# A minibinder on the exposed strand of an amidoligase

The surface covered by this binder, on an amidoligase from Eubacteriales, centres on the edge of a β-strand. Helices beside it present hydrophobic side chains, with charged and polar groups around them. The binder, a 70-residue miniprotein, pairs its fourth strand with this edge and lays neighbouring parts of its sheet against the helices.

Target sequence: MNELGWDKILESARKLEYYSHTSGTCGLHIHINRAALGESIEEQENTIGRIVYFFEKFWDKILRFSRRTESQANHWASRYGGNTENPKETLKSVKSSGLGRYTAVNLENTFTVELRIFRGTLRYKTFVATLQFVDKLCNDAIRLSDEEFQTMTWSDFVNSIKDMPELTEYLKIRGLEE

Starting binder sequence: MSDEESLAFLARIGIVIPPGVEPEKVPFRRRSDDDDEDIEITFYFLSDGSFVHLFVRNGEPLFVVEPFPQ

Predicted complex (target, then binder):
């Protein structure tokens, strides 16, 4: 059977690669619709707390994934000193702080959570892997509890990836399987 | 989502698509056994060489992707 959606996504990826090339070097901003993160504002805030917690807990992995050095991320990275014991305390700390980590996960927009750490790419697979990563993280943050995020290791996160071959391959290439 | 709804959503989050930019819509499906949901990607290619891409699942916006200069 023909993979109809796949043919269209390949065409779209070629258009994206062309535009990224012609517009010069760029990063990618990914705006996550808050309404997609939960049915209520409270559920949305709980999910956002898990996303921010994930970024704080696995910051070194995020830098490697996004191909950023610590120096390149300094304007977006939080300073050490906050309480990051759990998703709720992490979100509370982020909201009360004015430090650079908020730029990587920007919470200032009313209707979105904006991820600012990702680089623009000239390659289809890296772009798709980035979107798959964000989709995977959001789905986990919706489904899983604060306690499950607190006990999660990076290896747990990676081993739970299903049916995302571009993401799985990219993680291997970047040495992020564990 | 209609074209009008898509533009309204984008405007609400601070992204204004200039007049005369024609949307390009592409069907997209996740390769997952538990996902019968259709995802549609709307591409807006702007005259300055930038772009906006809107991902929609079951009529609900999921992601908006745009470049920014570095």
């Amino acid at each position: 059977m023909n993979e109809l959606g796949w043919d269209k996504i390949l065409e779209s990826a070629r258009k994206l690669e062309y535009y990224s090339h012609t517009s010069g070097t760029c990063g990618l901003h990914i705006h996550i619709n808050r309404a997609a993160l939960g049915e209520s504002i409270e559920e949305q805030e709980n999910t956002i707390g898990r996303i921010v917690y994930f970024f704080e807990k696995f910051w070194d992995k995020i830098l490697r994934f996004s191909r950023r050095t610590e120096s390149q991320a300094n304007h977006w990275a939080s300073r050490y000193g906050g309480n990051t014991e759990n998703p709720k305390e992490t979100l509370k700390s982020v909201k009360s702080s004015g430090l650079g980590r908020y730029t990587a996960v920007n919470l200032e927009n009313t209707f979105t959570v904006e991820l600012r750490i990702f680089r623009g790419t000239l390659r289809y697979k890296t772009f798709v892997a980035t979107l798959q990563f964000v989709d995977k993280l959001c789905n986990d943050a919706i489904r899983l509890s604060d306690e499950e995020f607190q006990t999660m290791t990076w290896s747990d996160f990676v081993n739970s990836i299903k049916d995302m071959p571009e993401l799985t391959e990219y993680l291997k290439i970047r040495g992020l399987e564990e | 989502m209609s074209d009008e709804e898509s533009l309204a959503f984008l405007a609400r989050i601070g992204i204004v698509i200039p007049p005369g930019v024609e949307p390009e819509k592409v069907p997209f499906r996740r390769r997952s056994d538990d996902d019968d949901e259709d995802i549609e990607i709307t591409f807006y290619f702007l005259s300055d060489g930038s772009f906006v891409h809107l991902f929609v699942r079951n009529g609900e916006p999921l992601f908006v992707v745009e470049p920014f200069p570095q």

All structures and outcomes described here are model predictions, and none comes from an experiment. Each variant is built on the best design so far and compared with it, and changes are numbered along the binder.

## The paired strand and its surroundings

In the starting design, binder Glu60 rests on target Ala36, while binder Phe68 lies over target Gly27 and His29 and forms a backbone hydrogen bond with the glycine. Changing both, as E60R/F68Y, is predicted to be tolerated, with no gain, so the starting design stays. The arginine forms a salt bridge with target Glu39, and the tyrosine keeps the backbone bond and the His29 contact. Retaining a flat ring and the strand pairing probably explains why position 68 accepts the change.

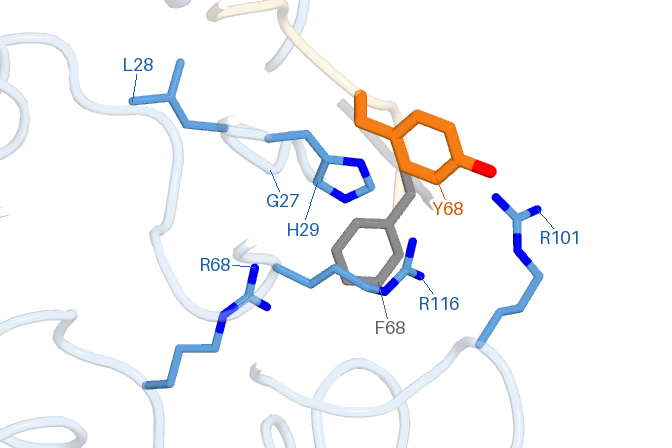
F68Y beside target Gly27, Leu28, His29 and Arg116, with the old side chain in gray, the new one in orange and target residues in blue. The close-ups each come from a single predicted structure, whose polar contacts are dashed; a bond that most other predictions lack is treated as absent in the text.

V64I/P67A alters binder Val64, which packs against target His31 and pairs with its backbone, and binder Pro67, which only grazes target Cys26 and Gly27. The predicted effect is neutral. Isoleucine, β-branched like valine and similarly suited to a strand, preserves the interactions with His31. Alanine, like the proline, makes only glancing contact.

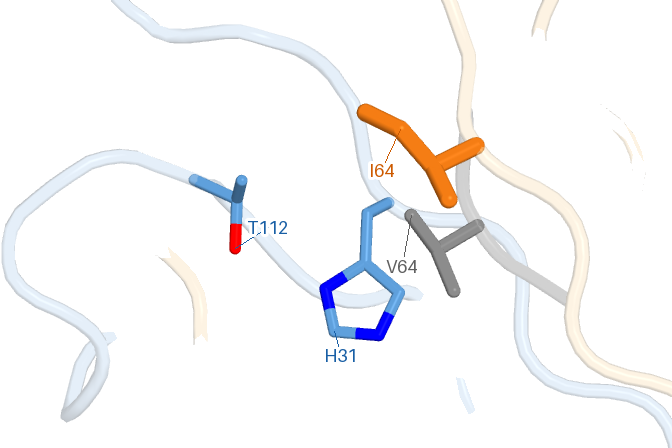
V64I with target His31 and Thr112.

Binder Glu24 has no stable contact with the target, whereas binder Glu66 pairs with the backbone of target His29 and both hydrogen-bonds to and packs against target His31. Reversing their charges in E24R/E66R is predicted to be highly damaging. Arg24 also has no steady partner, and Arg66 keeps only the backbone bond. A carboxylate can accept a hydrogen bond from histidine and an arginine side chain cannot, making position 66 the likelier cause, although the changes are not separated.

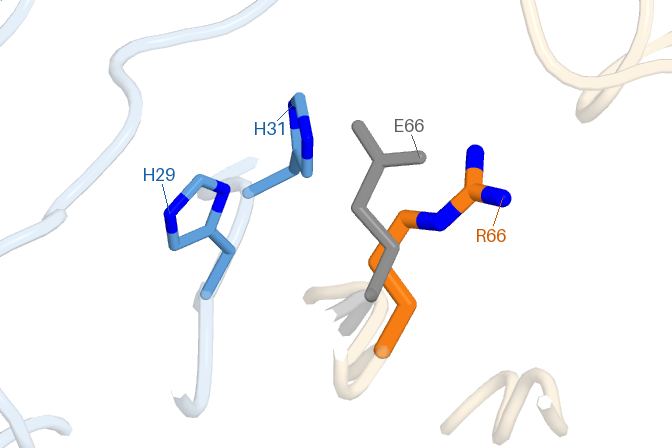
E66R next to target His29 and His31.

I15Q/E60D replaces binder Ile15, a loop residue that brushes target His31, and shortens Glu60 where it meets target Ala36. Here the prediction is one of severe damage. Neither new side chain holds a contact with the target. Aspartate may be too short for a site that accepts glutamate and arginine, or glutamine may disturb the binder's own hydrophobic packing.

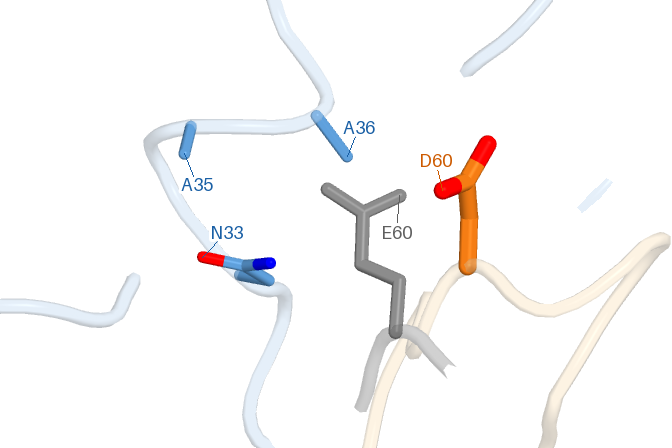
E60D near target Asn33, Ala35 and Ala36.

The changes in P61E/Q70K lie at opposite ends of the pairing. Binder Pro61 makes a backbone hydrogen bond to target Asn33, and the terminal Gln70 sits against target Cys26 and Gly27. The combination is predicted to be very damaging. The variant cannot be placed reliably on the target, so its contacts offer no explanation. New charge at either end may be unwelcome, but that is conjecture.

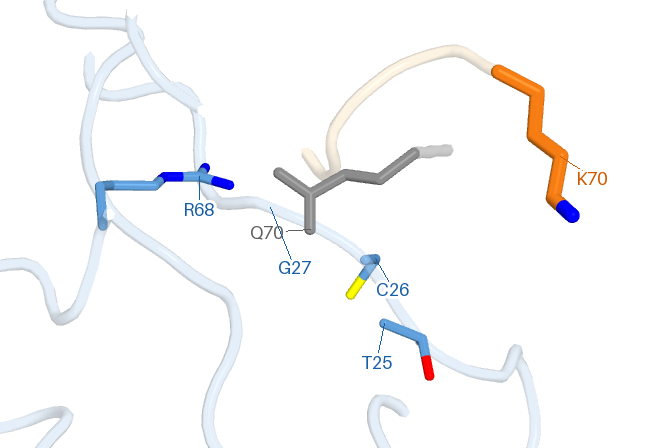
Q70K with target Thr25, Cys26 and Gly27, the variant superimposed on the earlier design's pose.

R12E/F68P changes binder Arg12, a helix residue lying against target Phe111, along with Phe68 and its backbone link to target Gly27. This pair, too, is predicted to be strongly damaging. Pro68 still touches Gly27 and His29, but the hydrogen bond disappears, as expected of a residue with no amide hydrogen. Glu12 scarcely reaches Phe111, and binder Gln70 leaves target Cys26. Fraying of the paired strand is a plausible cause, though the helix change may contribute.

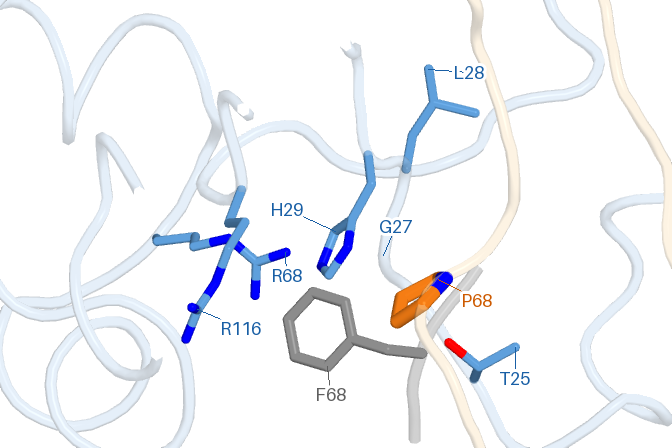
F68P beside target Thr25, Gly27, Leu28 and His29.

## The binder's sheet and the target's helices

Binder Pro27, in the first strand, lightly touches target Gly5, and binder Ser47, in a loop, has no steady target contact. P27R/S47P is predicted to be advantageous, and it becomes the best design so far. Neither new residue settles against the target, but binder Phe55 now packs on target Asp135 and binder Arg57 hydrogen-bonds to target Asn139. The benefit therefore seems indirect: removing a proline from a strand and placing one in a loop could steady the fold. Neither change can be credited alone.

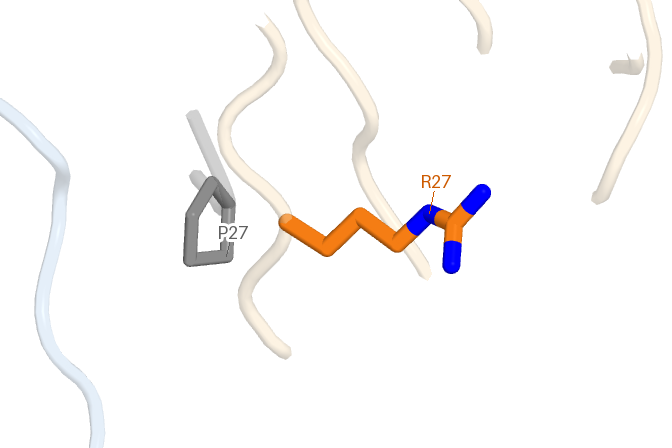
P27R, with the old binder superimposed on the new pose and no target residue near enough to draw.

On this background, F63L/P69I changes binder Phe63, which nestles among target Ile30, Ile32, Val134 and Asp135, and binder Pro69, which lies on target Tyr19. The variant is predicted to be tolerated but no better, and it is not retained. Leucine keeps the hydrophobic partners while losing Asp135, and isoleucine reaches beyond Tyr19 to target Ser23 and Cys26. The site around position 63 apparently does not require an aromatic ring.

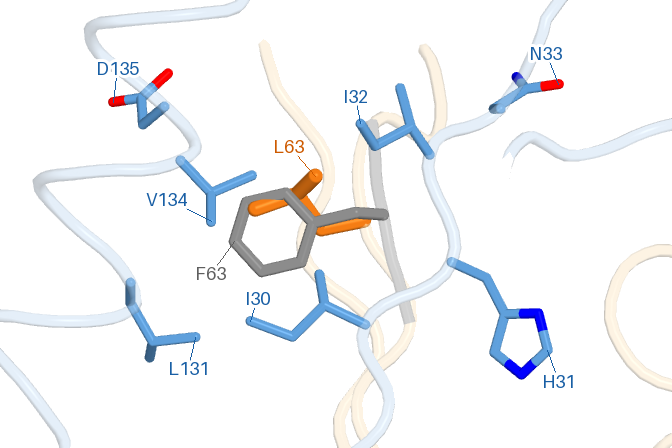
F63L among target Ile30, Ile32, Leu131, Val134 and Asp135.

H53V/P67V acts on neighbouring strands. Binder His53 hydrogen-bonds to target Ser12 and packs against it and target Phe127, while Pro67 now lies against target Tyr19. The pair is predicted to be advantageous and is carried forward, with P27R/S47P, as the best design so far. Both valines touch Phe127, and Val67 also meets target Leu28. Valine favours strands and suits this nonpolar patch, which may outweigh the lost hydrogen bond. Since the earlier alanine variant brought no gain, simply removing Pro67 may not suffice, although the two valines' contributions remain unresolved.

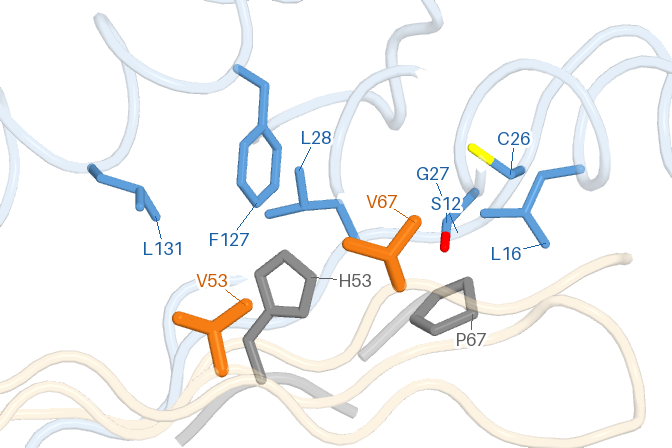
H53V and P67V with target Ser12, Leu16, Leu28, Phe127 and Leu131.

## Side chains along the strand edge

P61L/V64I returns to two binder residues whose backbones hydrogen-bond to the target, Pro61 to Asn33 and Val64 to His31. The substitutions are predicted to be tolerated, leaving the best design so far unchanged. Both bonds persist, and Ile64 adds packing on His31, while binder Val67 loses target Phe127. Proline is evidently not needed for the bond at position 61.

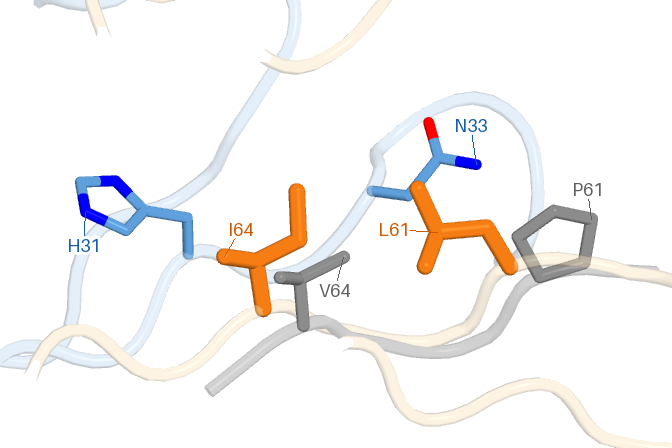
P61L and V64I alongside target His31 and Asn33.

With R12F/V67L, an aromatic ring replaces binder Arg12 against target Phe111, and leucine replaces binder Val67 against target Leu28 and Phe127. No appreciable difference is predicted. Phe12 keeps the Phe111 contact, suggesting that this site needs packing surface more than positive charge. Leu67 retains Leu28 but exchanges Phe127 for target Cys26 and Gly120.

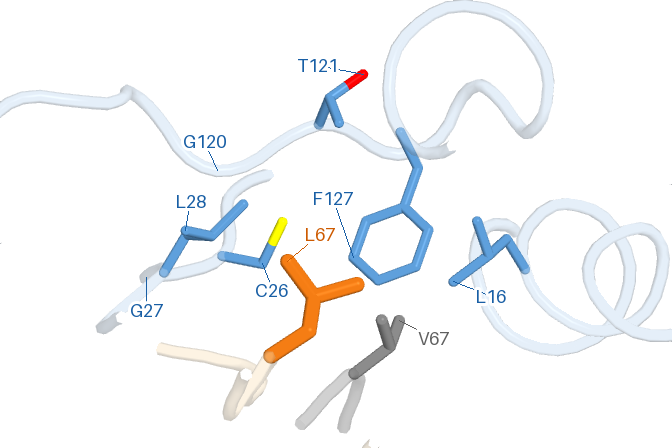
V67L with target Cys26, Leu28, Gly120 and Phe127.

P61L/Q70H again changes Pro61 beside target Asn33. It also replaces binder Gln70, which at this stage hydrogen-bonds to target Ser23 and Thr25 and packs on target Cys26 and Gly27. The variant is predicted to be tolerated, without improvement. Leu61 keeps the backbone bond, and His70 rests on Thr25 and Cys26 without the glutamine's hydrogen bonds. Those bonds, at a probably mobile chain end, seem dispensable.

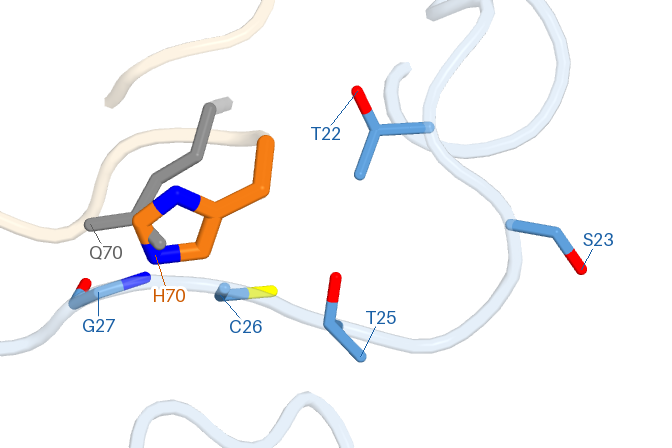
Q70H near target Ser23, Thr25, Cys26 and Gly27.

## Aromatic residues across the interface

Binder Phe45 lies against target Lys8 and Ile9, and Phe63 now contacts target Ile30, Ile32, Leu131, Val134 and Asp135. Enlarging both through F45Y/F63W is predicted to be damaging. Tyr45 only skims target Ser12 and Lys15, while Trp63 retains just Ile32 and Leu131. Binder Phe55 and Leu62 also lose their contacts with target Asp135 and Cys138, respectively. Tryptophan may be too bulky for a site that accepts phenylalanine and leucine, although the displaced tyrosine could share responsibility.

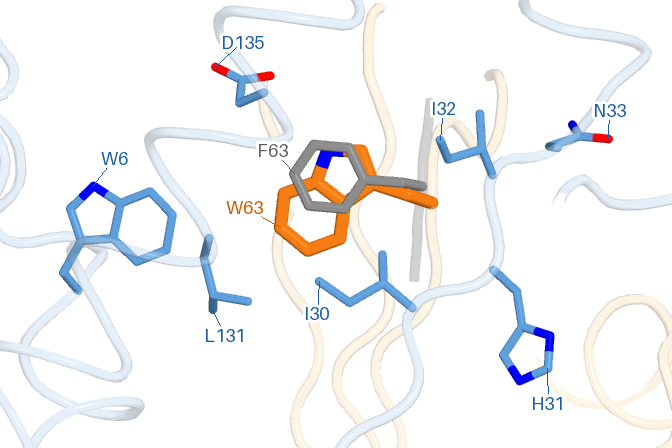
F63W with target Ile30, Ile32, Leu131 and Asp135.

S32R/F68L replaces binder Ser32, which hydrogen-bonds to target Arg143, and the Phe68 ring over target Gly27 and His29. In the prediction, these changes are tolerated but bring no advantage. Arg32 packs against target Asn139 instead. Leu68 gives up the ring's packing yet keeps the backbone bond to Gly27, implying that the pairing matters more than aromaticity.

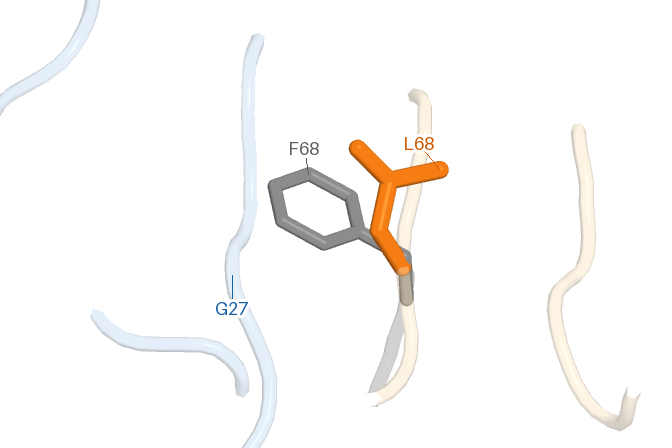
F68L beside target Gly27, with the old binder superimposed on the new pose.

F9L/F68N removes the same ring from target Gly27 and His29, together with that of binder Phe9, a helix residue resting on target Asn33. The result is predicted to be damaging. Leu9 has no stable target contact, Asn68 keeps only the backbone bond, and binder Val67 loses target Phe127. Since the Leu68 variant sheds the same packing without harm, the loss at position 9, or asparagine's polarity and weaker strand preference, is the likelier explanation.

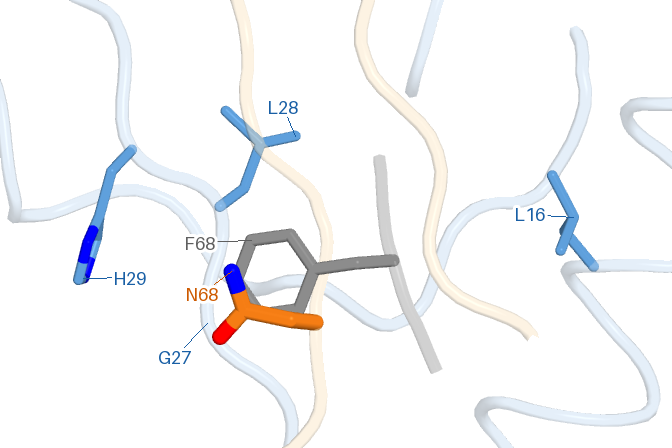
F68N with target Leu16, Gly27, Leu28 and His29.

## What the target asks of a binder

The best design overall carries P27R/S47P/H53V/P67V. It is predicted to be far better than the starting design, and its interface is modelled with confidence.

Its sequence is: MSDEESLAFLARIGIVIPPGVEPEKVRFRRRSDDDDEDIEITFYFLPDGSFVVLFVRNGEPLFVVEVFPQ

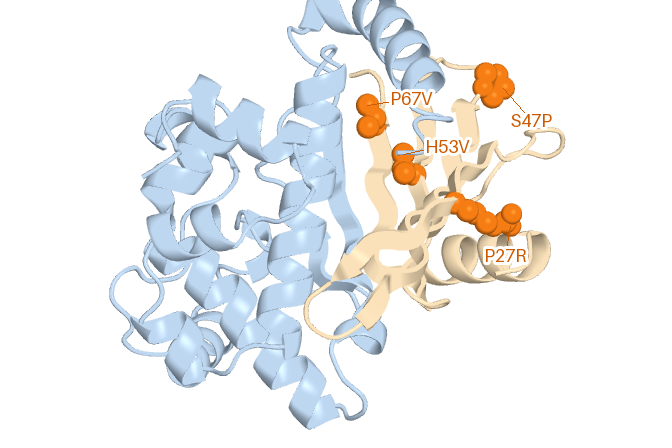
The whole final complex, with the target in pale blue, the binder in pale orange and the side chains that differ from the start as orange spheres.

The predictions favour an unbroken backbone pairing of binder residues 62, 64, 66 and 68 with target Asn33, His31, His29 and Gly27. Hydrophobic side chains between them carry the packing: phenylalanine or leucine at 63, valine at 65, and valine or leucine at 67, with binder Val53 against target Phe127. They also favour keeping binder Glu66 beside target His31, a ring or leucine at 68, a long side chain at 60, and phenylalanines at 9 and 45. Away from direct contact, Arg27 and Pro47 are favoured together.

The changes to avoid are proline or asparagine at 68, tryptophan at 63, arginine at 66, aspartate at 60, and glutamate at 61 combined with lysine at 70. Each warning rests on a variant with paired changes, so the predicted harm cannot be assigned firmly to a single residue.